Engineer: The target is an elongation factor of the GreA/GreB family from Sediminispirochaeta, and the sequence may be only one domain of it. The binder is an antibody Fv, a VH and a VL.
Target sequence: MTEKRIVLSRREYEKLWNIIEAMRSSNRLREPYLRHLYDELQAAVVLDEGVLPAGTVTLYAEVAYTNLSTGSRHQASIVFPADQNHDEKRYSIFTPLGAALIGESEHNRTICYAPAGDIPLRIDAITPPVH
Starting sequences: VH: QVQLVQSGAEVKKPGSSVKVSCKASGGTSDSPYFSWVRQAPGQGLEWMGGIDPILDLLNYAQKFQGRVTITADESTSTAYMELSSLRSEDTAVYYCARSDSAFYYFAFWGQGTLVTVSS VL: DIVMTQSPDSLAVSLGERATINCKSSQSLYNPSWRGNLLAWYQQKPGQPPKLLIYWADERASGVPDRFSGSGSGTDFTLTISSLQAEDVAVYYCQQSRNLPLTFGQGTKVEIK

Co-folded model of the target and the binder:
């Protein structure tokens, strides 16, 4: 299992950091998925624009994953909050699903923290963003 | 703000079924867990079950297992609750409710749907 | 199932006075992953759906006046209305979300004395 590491461009990092710091200062980081994401963003790898790794869930990548509790297969993209669109399966990084998937490698297992209990997921495939 | 609009009141005979819809509009939600809660006349609140199609969650209270079917249509942001084999004690206002995040705390409630079961 | 028991069943309080409603759960509502107690409070007026007041035992929901506060932990929780207003006449419910099925207390009716 490959260590989870969020990889971001400089611009993405600055934008996400401003958002999550505002959440922290307003005492909004009681949710376990946001606390974990905050820690992961502090350890994020920040790269120059245009050089993002294959095989890791980055922003706007298409991710195929399996819910291991039900066996069902899904597809999603993890995006900034402003670009969220559930009909097009685009989910904010600041959601249980987004926080669970971001930075994971193909074939890794991760935990989606939901109020009724943890949901185990497996990353099946990652397609890098075209743009 | 998220708004939840439910289908209209229904009068049903014992042994029949009812299907109540709940359409969400406005706002954005991190997790659209739709929950169904009923309230018999003069009584308290009773959770029946809920669905989150994004997280692939579907839950029923044991009391209603086998009689209730909860479904959702992501494309129309609509949840449905169907209750079969109706009895007079199923007469109640049926509410849909939804959180504004990935929690089972319900910030948004529909207006309620009165279902009356009488012969 | 987690049983939620409220006390009292009804409460009469003079305008401007403090109203206190208790809720006891049959099991702890503390969740270590959430670092909090998974307990909510709702207000319901006649002919209306419930309205969320408090979540996570002590967090006030958006738009809720600061005269409403929640406290407690584990199995014992309290809703306090620091200065009762006329519009606060309602039935109040606690609800746990620690375990499925979700369960509500039986309700507490608050009236003006």
């Amino acid at each position: 299992m490959t260590e989870k590491r969020i990889v971001l461009s400089r611009r993405e990092y600055e934008k996400l950091w401003n958002i999550i710091e505002a959440m922290r200062s307003s005492n909004r980081l009681r949710e376990p998925y946001l606390r974990h994401l905050y820690d992961e963003l502090q350890a994020a790898v920040v790269l120059d624009e245009g050089v993002l790794p294959a095989g890791t869930v980055t922003l706007y990548a298409e991710v195929a994953y399996t819910n291991l509790s039900t066996g069902s297969r899904h597809q999603a993209s993890i995006v900034f909050p402003a670009d969220q669109n559930h009909d097009e399966k685009r989910y904010s990084i600041f959601t249980p699903l987004g926080a669970a998937l971001i930075g994971e490698s193909e074939h890794n297992r991760t935990i989606c923290y939901a109020p009724a209990g943890d949901i185990p997921l497996r990353i099946d495939a990652i397609t890098p963003p075209v743009h | 703000q998220v708004q939840l609009v439910q289908s209209g009141a229904e009068v049903k005979k014992p042994g029949s079924s009812v299907k109540v819809s709940c359409k969400a509009s406005g706002g954005t939600s991190d997790s659209p867990y739709f929950s169904w809660v009923r309230q018999a006349p003069g009584q308290g609140l009773e959770w029946m079950g809920g669905i989150d199609p994004i997280l692939d969650l579907l839950n029923y209270a044991q009391k209603f297992q086998g009689r209730v079917t909860i479904t959702a249509d992501e494309s129309t942001s609509t949840a449905y609750m169907e209750l079969s084999s109706l009895r007079s004690e199923d007469t109640a206002v049926y509410y849909c409710a939804r959180s504004d995040s990935a929690f089972y705390y319900f910030a948004f409630w529909g207006q309620g749907t009165l279902v009356t079961v009488s012969s | 199932d987690i049983v939620m028991t409220q006390s009292p069943d009804s409460l009469a309080v003079s305008l401007g006075e403090r109203a206190t409603i208790n809720c006891k759960s049959s099991q702890s509502l503390y969740n270590p992953s959430w670092r909090g107690n998974l307990l909510a409070w709702y207000q319901q007026k006649p002919g209306q759906p419930p309205k969320l007041l408090i979540y996570w035992a002590d967090e006030r929901a958006s738009g809720v006046p600061d005269r409403f506060s929640g406290s407690g932990s584990g199995t014992d929780f309290t809703l306090t209305i620091s200065s009762l207003q006329a519009e606060d006449v309602a039935v109040y419910y606690c609800q746990q979300s620690r375990n499925l099925p979700l369960t509500f207390g039986q309700g507490t009716k608050v009236e003006i004395k």
What does the family do, and where does the antibody sit?

Analyst: These factors help stalled RNA polymerase resume transcription. The modelled site has an apolar part, with Pro32, Tyr33, Pro96 and Leu97 on helices, Ala114 and Ile119 on strands, and Pro115 and Ala116 in a loop. Around it lie polar and charged residues: Arg30, Glu31, Arg35, Asn67, Thr70, Ser72, His74 and His86. Binder residues carry the prefix H: or L: and are numbered sequentially along each chain; residues without a prefix are the target's. Nothing here is measured in a laboratory: the structures are predicted, and each effect is called from a structure prediction model's interface score.

Engineer: The first step is H:Tyr104→Ser/L:Trp34→Glu. What do the old residues do?

Analyst: H:Tyr104, in CDR-H3, lies against Pro115 and Ala116. L:Trp34, in CDR-L1, covers Glu31, Pro32, Ala114 and Pro115. The double variant scores far below the parent sequence, which stays. The model finds no reliable placement for it, so there are no new contacts to read. A likely reason is that two aromatic surfaces disappear together, while the new glutamate brings negative charge near Glu31. The pair doesn't show which change matters more.

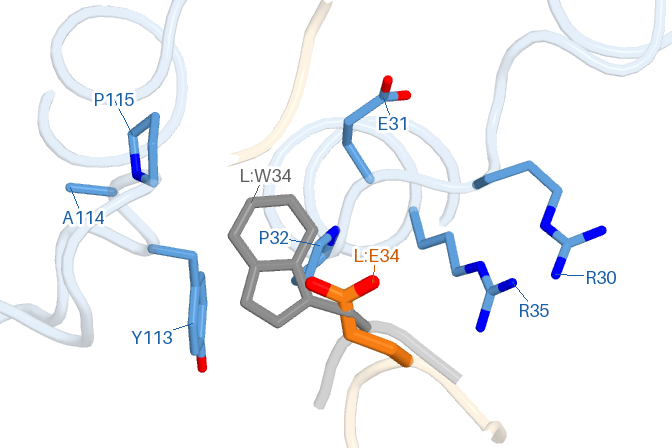
Close-up of L:Trp34→Glu, with the old side chain in gray, the new one in orange and target residues including Glu31, Pro32, Ala114 and Pro115 in blue. Each close-up shows one of several predicted models, with close polar atoms joined by dashes; some don't hold up in repeat predictions, and the text doesn't count them.

Engineer: Next is H:Asp56→Tyr/H:Phe103→Leu, again on the starting design.

Analyst: H:Asp56, in CDR-H2, hydrogen-bonds to Thr70 and Ser72 and also touches His74. H:Phe103, in CDR-H3, rests on Pro115. Computed binding goes down by a large margin, and the parent sequence is unchanged. Again the predicted pose is too uncertain to give contacts. Tyrosine is bulkier than aspartate and lacks its charge, which may suit this polar patch poorly, but the leucine could contribute too.

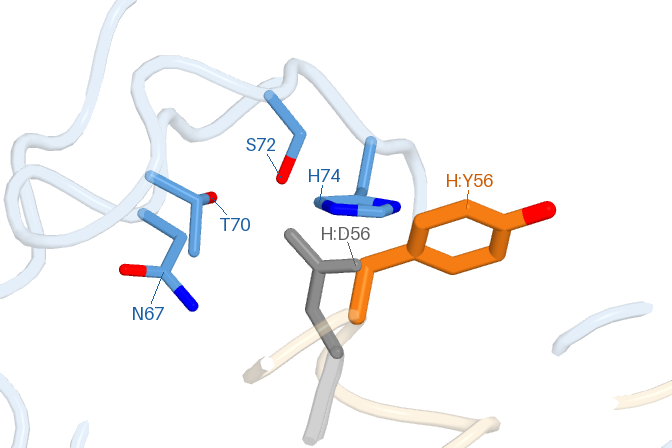
Close-up of H:Asp56→Tyr with target residues Asn67, Thr70, Ser72 and His74.

Engineer: What about H:Asp30→Tyr/L:Ser33→Thr?

Analyst: H:Asp30, in CDR-H1, touches Thr95. L:Ser33, in CDR-L1, uses its backbone to hydrogen-bond to Arg35. This variant ranks lower, plainly though not drastically, and isn't carried forward. H:Tyr30 moves to Pro96, while L:Thr33 keeps the backbone bond and adds Pro32. Elsewhere H:Ala102 gains Tyr33 and Pro115, but H:Phe103 loses Pro115, L:Trp56 loses Glu31 and L:Leu100 loses Ala116. With contacts both won and lost, the model gives no clear single cause.

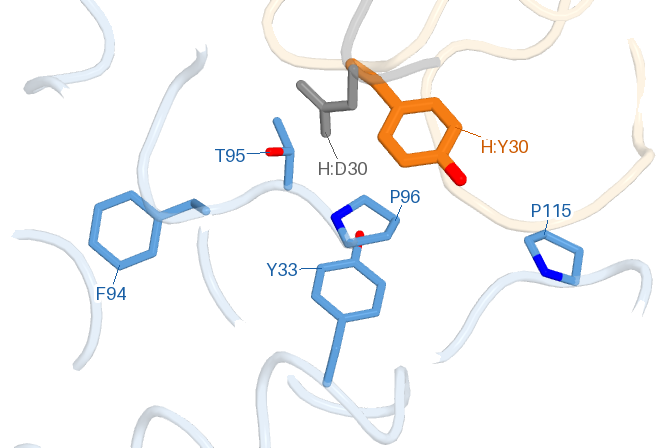
Close-up of H:Asp30→Tyr with target residues Tyr33, Phe94, Thr95, Pro96 and Pro115.

Engineer: The same position returns in H:Asp30→Asn/H:Ile54→Gln.

Analyst: H:Asp30 still touches Thr95 in the parent sequence, and H:Ile54, in CDR-H2, lies against His86 and Tyr91. The substitutions are predicted to be strongly deleterious together, so the parent stands. No dependable pose emerges. Glutamine exchanges a greasy side chain for a polar one against two aromatic rings, and asparagine removes a charge; either could contribute.

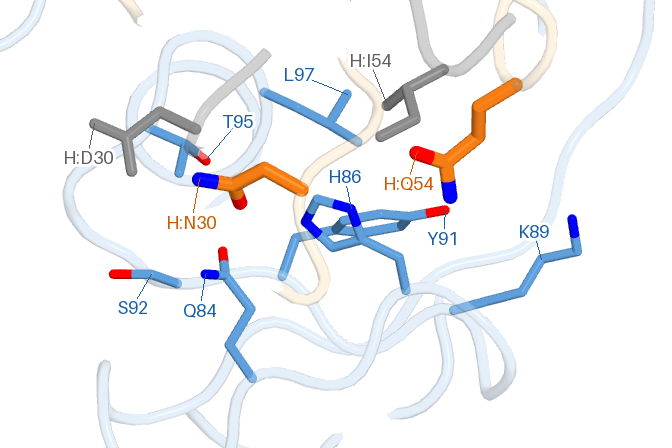
Close-up of H:Ile54→Gln and H:Asp30→Asn, laid onto the earlier design's pose, with target residues including His86, Tyr91 and Thr95.

Engineer: Now H:Phe103→Gly/L:Trp34→Tyr, which revisits two aromatic positions.

Analyst: H:Phe103 sits on Pro115, and L:Trp34 spans Glu31, Pro32, Ala114 and Pro115. The pair is superior by the score, and both substitutions enter the parent sequence. H:Gly103 only grazes Glu31 and Pro115, and L:Tyr34 keeps just Pro32. H:Asp56 gains a hydrogen bond to His74, and H:Ala102 now meets Tyr33. Smaller side chains may ease crowding while tyrosine keeps an aromatic ring near Pro32, but the pair doesn't separate their contributions.

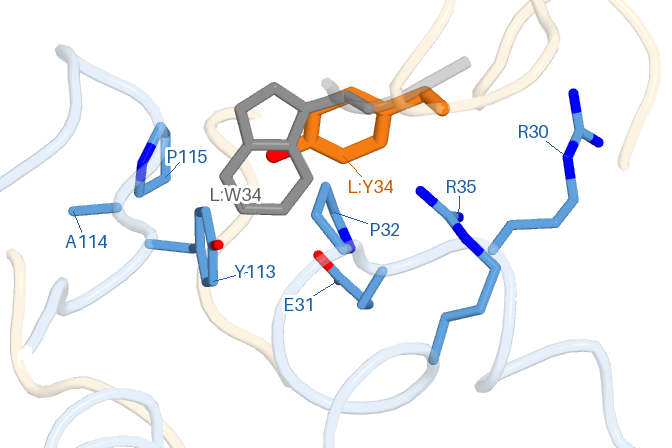
Close-up of L:Trp34→Tyr with target residues including Arg30, Glu31, Pro32, Ala114 and Pro115.

Engineer: On that new parent, the step is H:Asp56→Ser/L:Glu59→Ser.

Analyst: H:Asp56 now hydrogen-bonds to Asn67, Ser72 and His74. L:Glu59, in CDR-L2, forms a salt bridge with Arg30 and a hydrogen bond to Asn27. The variant ranks much lower and is dropped, with no trustworthy interface to inspect. Serine is shorter and uncharged, so it can't replace the salt bridge and may not reach the partners of H:Asp56. Which loss costs more remains open.

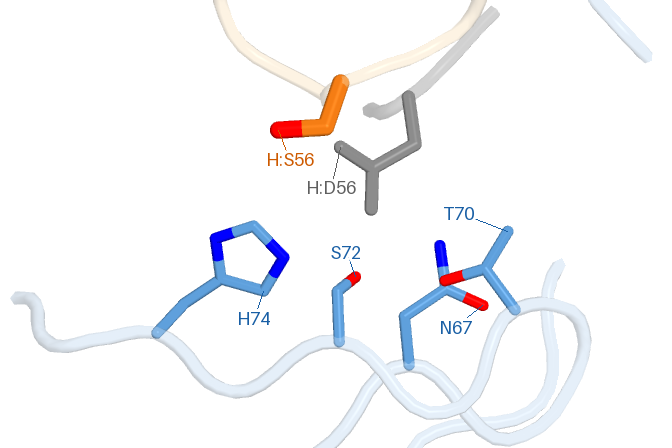
Close-up of H:Asp56→Ser with target residues Asn67, Thr70, Ser72 and His74.

Engineer: Then H:Tyr104→Leu/L:Gly36→Ala.

Analyst: H:Tyr104 covers Pro115 and Ala116, while L:Gly36, in CDR-L1, comes only marginally near Arg30. Computed binding goes up, and both substitutions join the parent sequence. H:Leu104 keeps the same two neighbours, and L:Ala36 remains at the margin. H:Thr28 gains His86, H:Tyr33 gains Ala116, and H:Ser101 hydrogen-bonds to Tyr33, although L:Asp58 loses a salt bridge with Arg30. Leucine's greasy side chain plausibly suits the proline and alanine, but the alanine change comes with it.

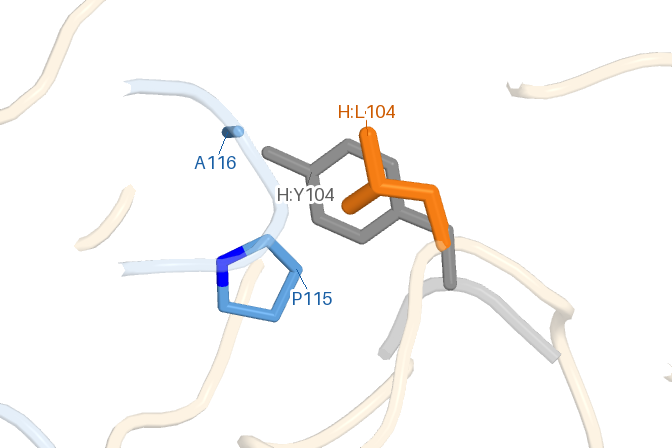
Close-up of H:Tyr104→Leu with target residues Pro115 and Ala116.

Engineer: H:Asp56→Pro/H:Gly103→Phe puts the original residue back at 103.

Analyst: In the current parent, H:Asp56 hydrogen-bonds to Thr70 and Ser72, and H:Gly103 has slight contact with Pro115. The double substitution scores far below it and is set aside. The new contacts can't be assigned with any confidence. Proline's side chain can't form the hydrogen bonds aspartate makes, a probable contributor; the returning phenylalanine can't be judged separately.

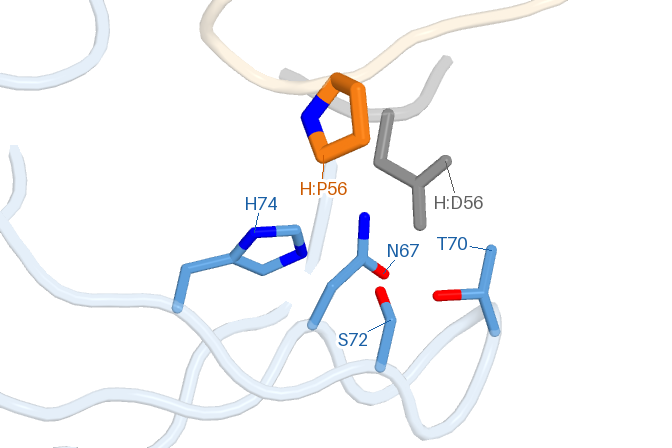
Close-up of H:Asp56→Pro with target residues Asn67, Thr70, Ser72 and His74.

Engineer: What does H:Leu104→Ile/L:Ser33→Ile do?

Analyst: H:Leu104 rests on Pro115 and Ala116. L:Ser33 touches Pro32, and its backbone hydrogen-bonds to Arg35. The result is far inferior by the score, so the parent sequence remains. Yet H:Ile104 keeps both contacts, and L:Ile33 keeps its own and adds Tyr113. The visible losses are elsewhere: H:Asp56 no longer hydrogen-bonds to Thr70 or Ser72, and H:Leu55 leaves Leu97. Losing those polar bonds may explain part of the drop, though not which substitution causes it.

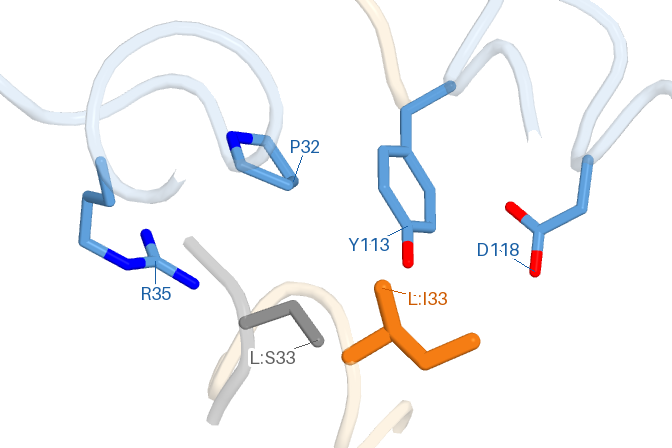
Close-up of L:Ser33→Ile with target residues Pro32, Arg35, Tyr113 and Asp118.

Engineer: Next, H:Ala102→Met/H:Leu104→Tyr, both in CDR-H3.

Analyst: H:Ala102 touches Glu31, and H:Leu104 covers Pro115 and Ala116. Computed binding falls sharply, and neither change is kept. That happens despite added contact: H:Met102 reaches Tyr33, Pro96, Ala114 and Pro115, while H:Tyr104 keeps both neighbours and hydrogen-bonds to the backbone of Ala116. H:Ser101 does lose Pro96. The longer methionine may crowd the loop, but the contacts don't really explain so large a fall.

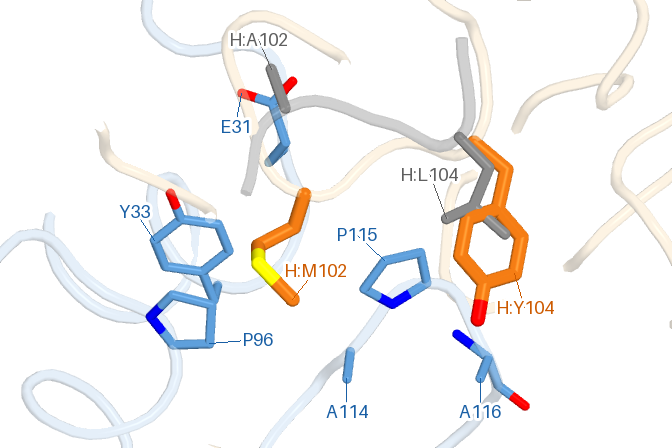
Close-up of H:Leu104→Tyr and H:Ala102→Met with target residues including Glu31, Tyr33, Pro96, Pro115 and Ala116.

Engineer: And H:Thr28→Leu/L:Ala36→Trp?

Analyst: H:Thr28, in CDR-H1, sits against His86, and L:Ala36 has only marginal contact with Arg30. The pair is predicted to be neutral, and the parent sequence is retained. H:Leu28 loses lasting contact with the target, whereas L:Trp36 now lies on Arg30. The loss and the gain may offset each other, or neither may matter much.

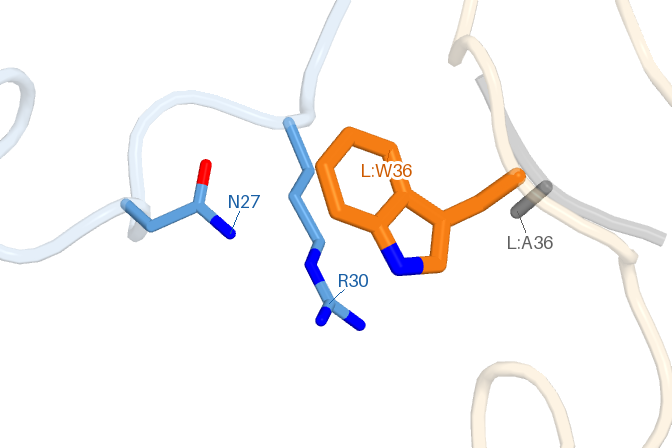
Close-up of L:Ala36→Trp with target residues Asn27 and Arg30.

Engineer: H:Ser101→Thr/H:Tyr105→Pro stays in CDR-H3.

Analyst: H:Ser101 hydrogen-bonds to Tyr33 and touches Pro96 as well. H:Tyr105 has no consistent contact with the target. The variant ranks far lower, leaving the parent in place. H:Thr101 is left with faint contact to Glu31 and Pro115, and H:Pro105 still has none. H:Asp56 also loses its bonds to Thr70 and Ser72. Proline restricts a backbone, so it may reshape the loop, but threonine's extra bulk could also play a part.

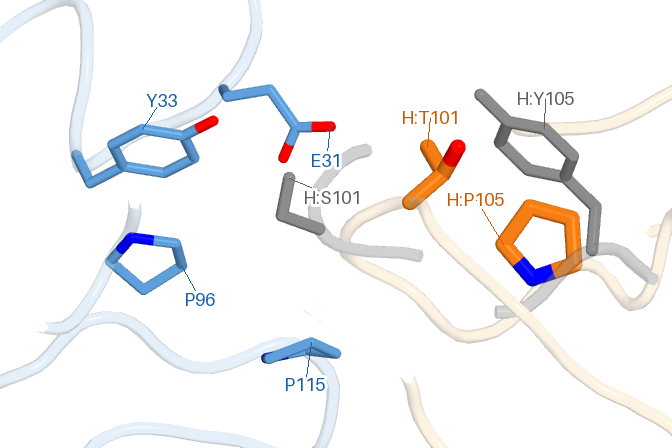
Close-up of H:Ser101→Thr and H:Tyr105→Pro with target residues Glu31, Tyr33, Pro96 and Pro115.

Engineer: H:Leu104→Met/L:Arg35→Asp reverses a charge in CDR-L1.

Analyst: H:Leu104 covers Pro115 and Ala116. L:Arg35 lies against the target's own Arg35, like charges close together, and its backbone hydrogen-bonds to Arg30. The pair scores below the parent sequence, a plain loss, and isn't adopted. H:Met104 keeps only Pro115, L:Asp35 keeps only the backbone bond, and H:Ser101 loses Tyr33 and Pro96. Reduced apolar cover is one possible reason. Removing the like-charge contact doesn't rescue this combination.

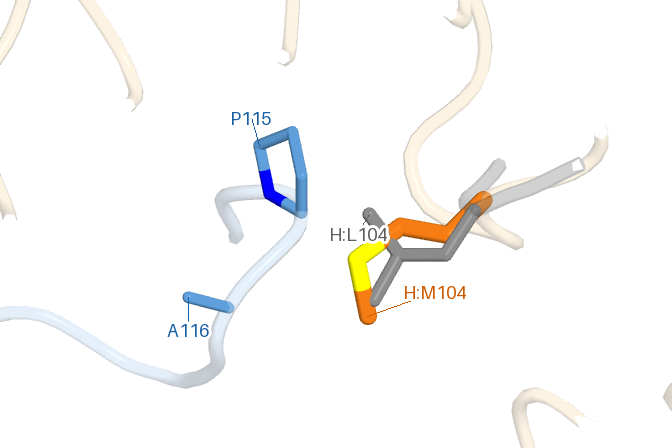
Close-up of H:Leu104→Met with target residues Pro115 and Ala116.

Engineer: Now H:Leu55→Gln/L:Ser33→Gln.

Analyst: H:Leu55, in CDR-H2, lies against Leu97, Cys112 and Ile119, and its backbone hydrogen-bonds to Asn67. L:Ser33 touches Pro32 and has its backbone bond to Arg35. Together the glutamines are predicted to be severely deleterious, and the parent holds. The model commits to no clear arrangement. A polar side chain is a poor match for the greasy surroundings of H:Leu55, though L:Gln33 may add to the damage.

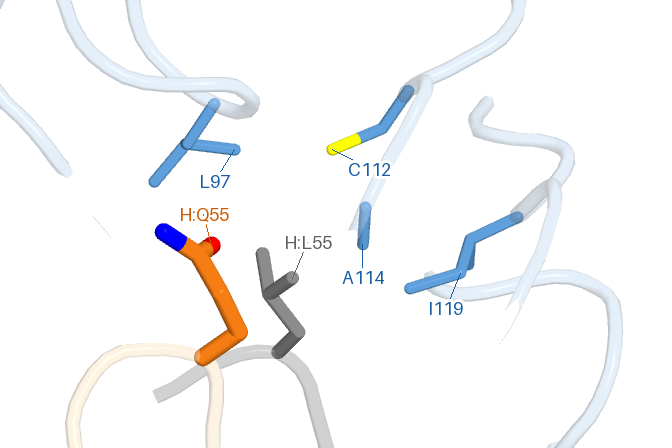
Close-up of H:Leu55→Gln with target residues Leu97, Cys112, Ala114 and Ile119.

Engineer: Then H:Thr28→Ser/H:Tyr33→Gln, both in CDR-H1.

Analyst: H:Thr28 touches His86, and H:Tyr33 rests on Ala116. The variant falls far below the parent sequence and is rejected. H:Ser28 merely skims Gln84, and H:Gln33 makes no lasting contact. Loss of the aromatic ring at H:33 is the likelier cause, since H:Thr28→Leu also gives up His86 in a pair that scores about the same as its parent. That remains an inference.

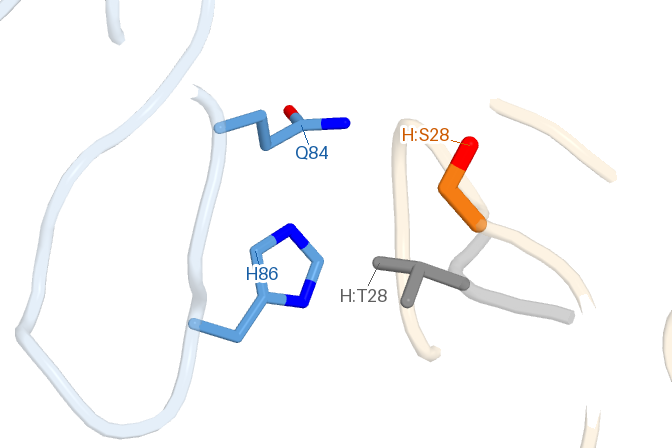
Close-up of H:Thr28→Ser with target residues Gln84 and His86.

Engineer: Which sequence stands at the end?

Analyst: The best is the parent carrying H:Phe103→Gly/L:Trp34→Tyr and H:Tyr104→Leu/L:Gly36→Ala. It ranks far higher than the starting design, with a confidently predicted interface. Whether it really binds is unknown.
Final sequences: VH: QVQLVQSGAEVKKPGSSVKVSCKASGGTSDSPYFSWVRQAPGQGLEWMGGIDPILDLLNYAQKFQGRVTITADESTSTAYMELSSLRSEDTAVYYCARSDSAGLYFAFWGQGTLVTVSS VL: DIVMTQSPDSLAVSLGERATINCKSSQSLYNPSYRANLLAWYQQKPGQPPKLLIYWADERASGVPDRFSGSGSGTDFTLTISSLQAEDVAVYYCQQSRNLPLTFGQGTKVEIK

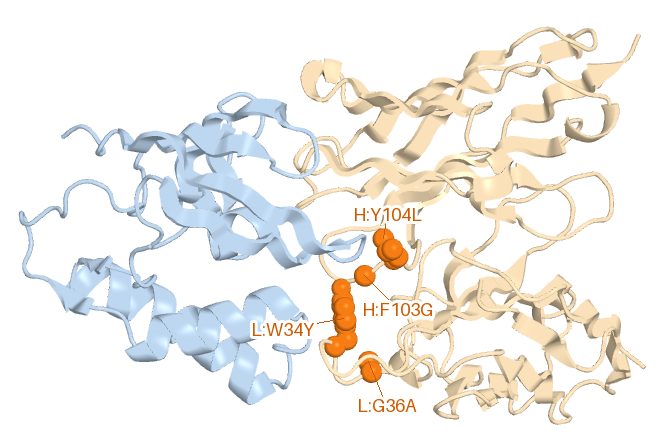
The whole final complex, with the target in pale blue, the binder in pale orange and the side chains that differ from the start as orange spheres.

Engineer: So what does this target want from a binder?

Analyst: The predictions favor greasy side chains over the apolar part: H:Ile54 by His86 and Tyr91, H:Leu55 by Leu97, Cys112 and Ile119, and H:Leu104 on Pro115 and Ala116. At H:104, shape seems to matter as well as greasiness, because isoleucine and methionine both appear in lower-ranking pairs. An aromatic residue is favored at H:33, and tyrosine at L:34 beside Pro32.

The polar edge calls for acids. H:Asp56 faces Thr70 and Ser72, and tyrosine, serine and proline there all come with large predicted losses. L:Glu59 pairs with Arg30. H:Asp30 also looks worth keeping, though its contacts say less about why.

In CDR-H3, small residues are favored at H:101, H:102 and H:103, even where a larger one would touch more of the target. L:Ser33 is best left alone, since threonine, isoleucine and glutamine all sit in losing pairs. H:28 and L:36 may be more tolerant.

The things to avoid are polar replacements in the greasy contacts, uncharged ones at the acids, and bulk or proline in CDR-H3. Every step changes two residues at once, so these are leanings for each position, not isolated effects.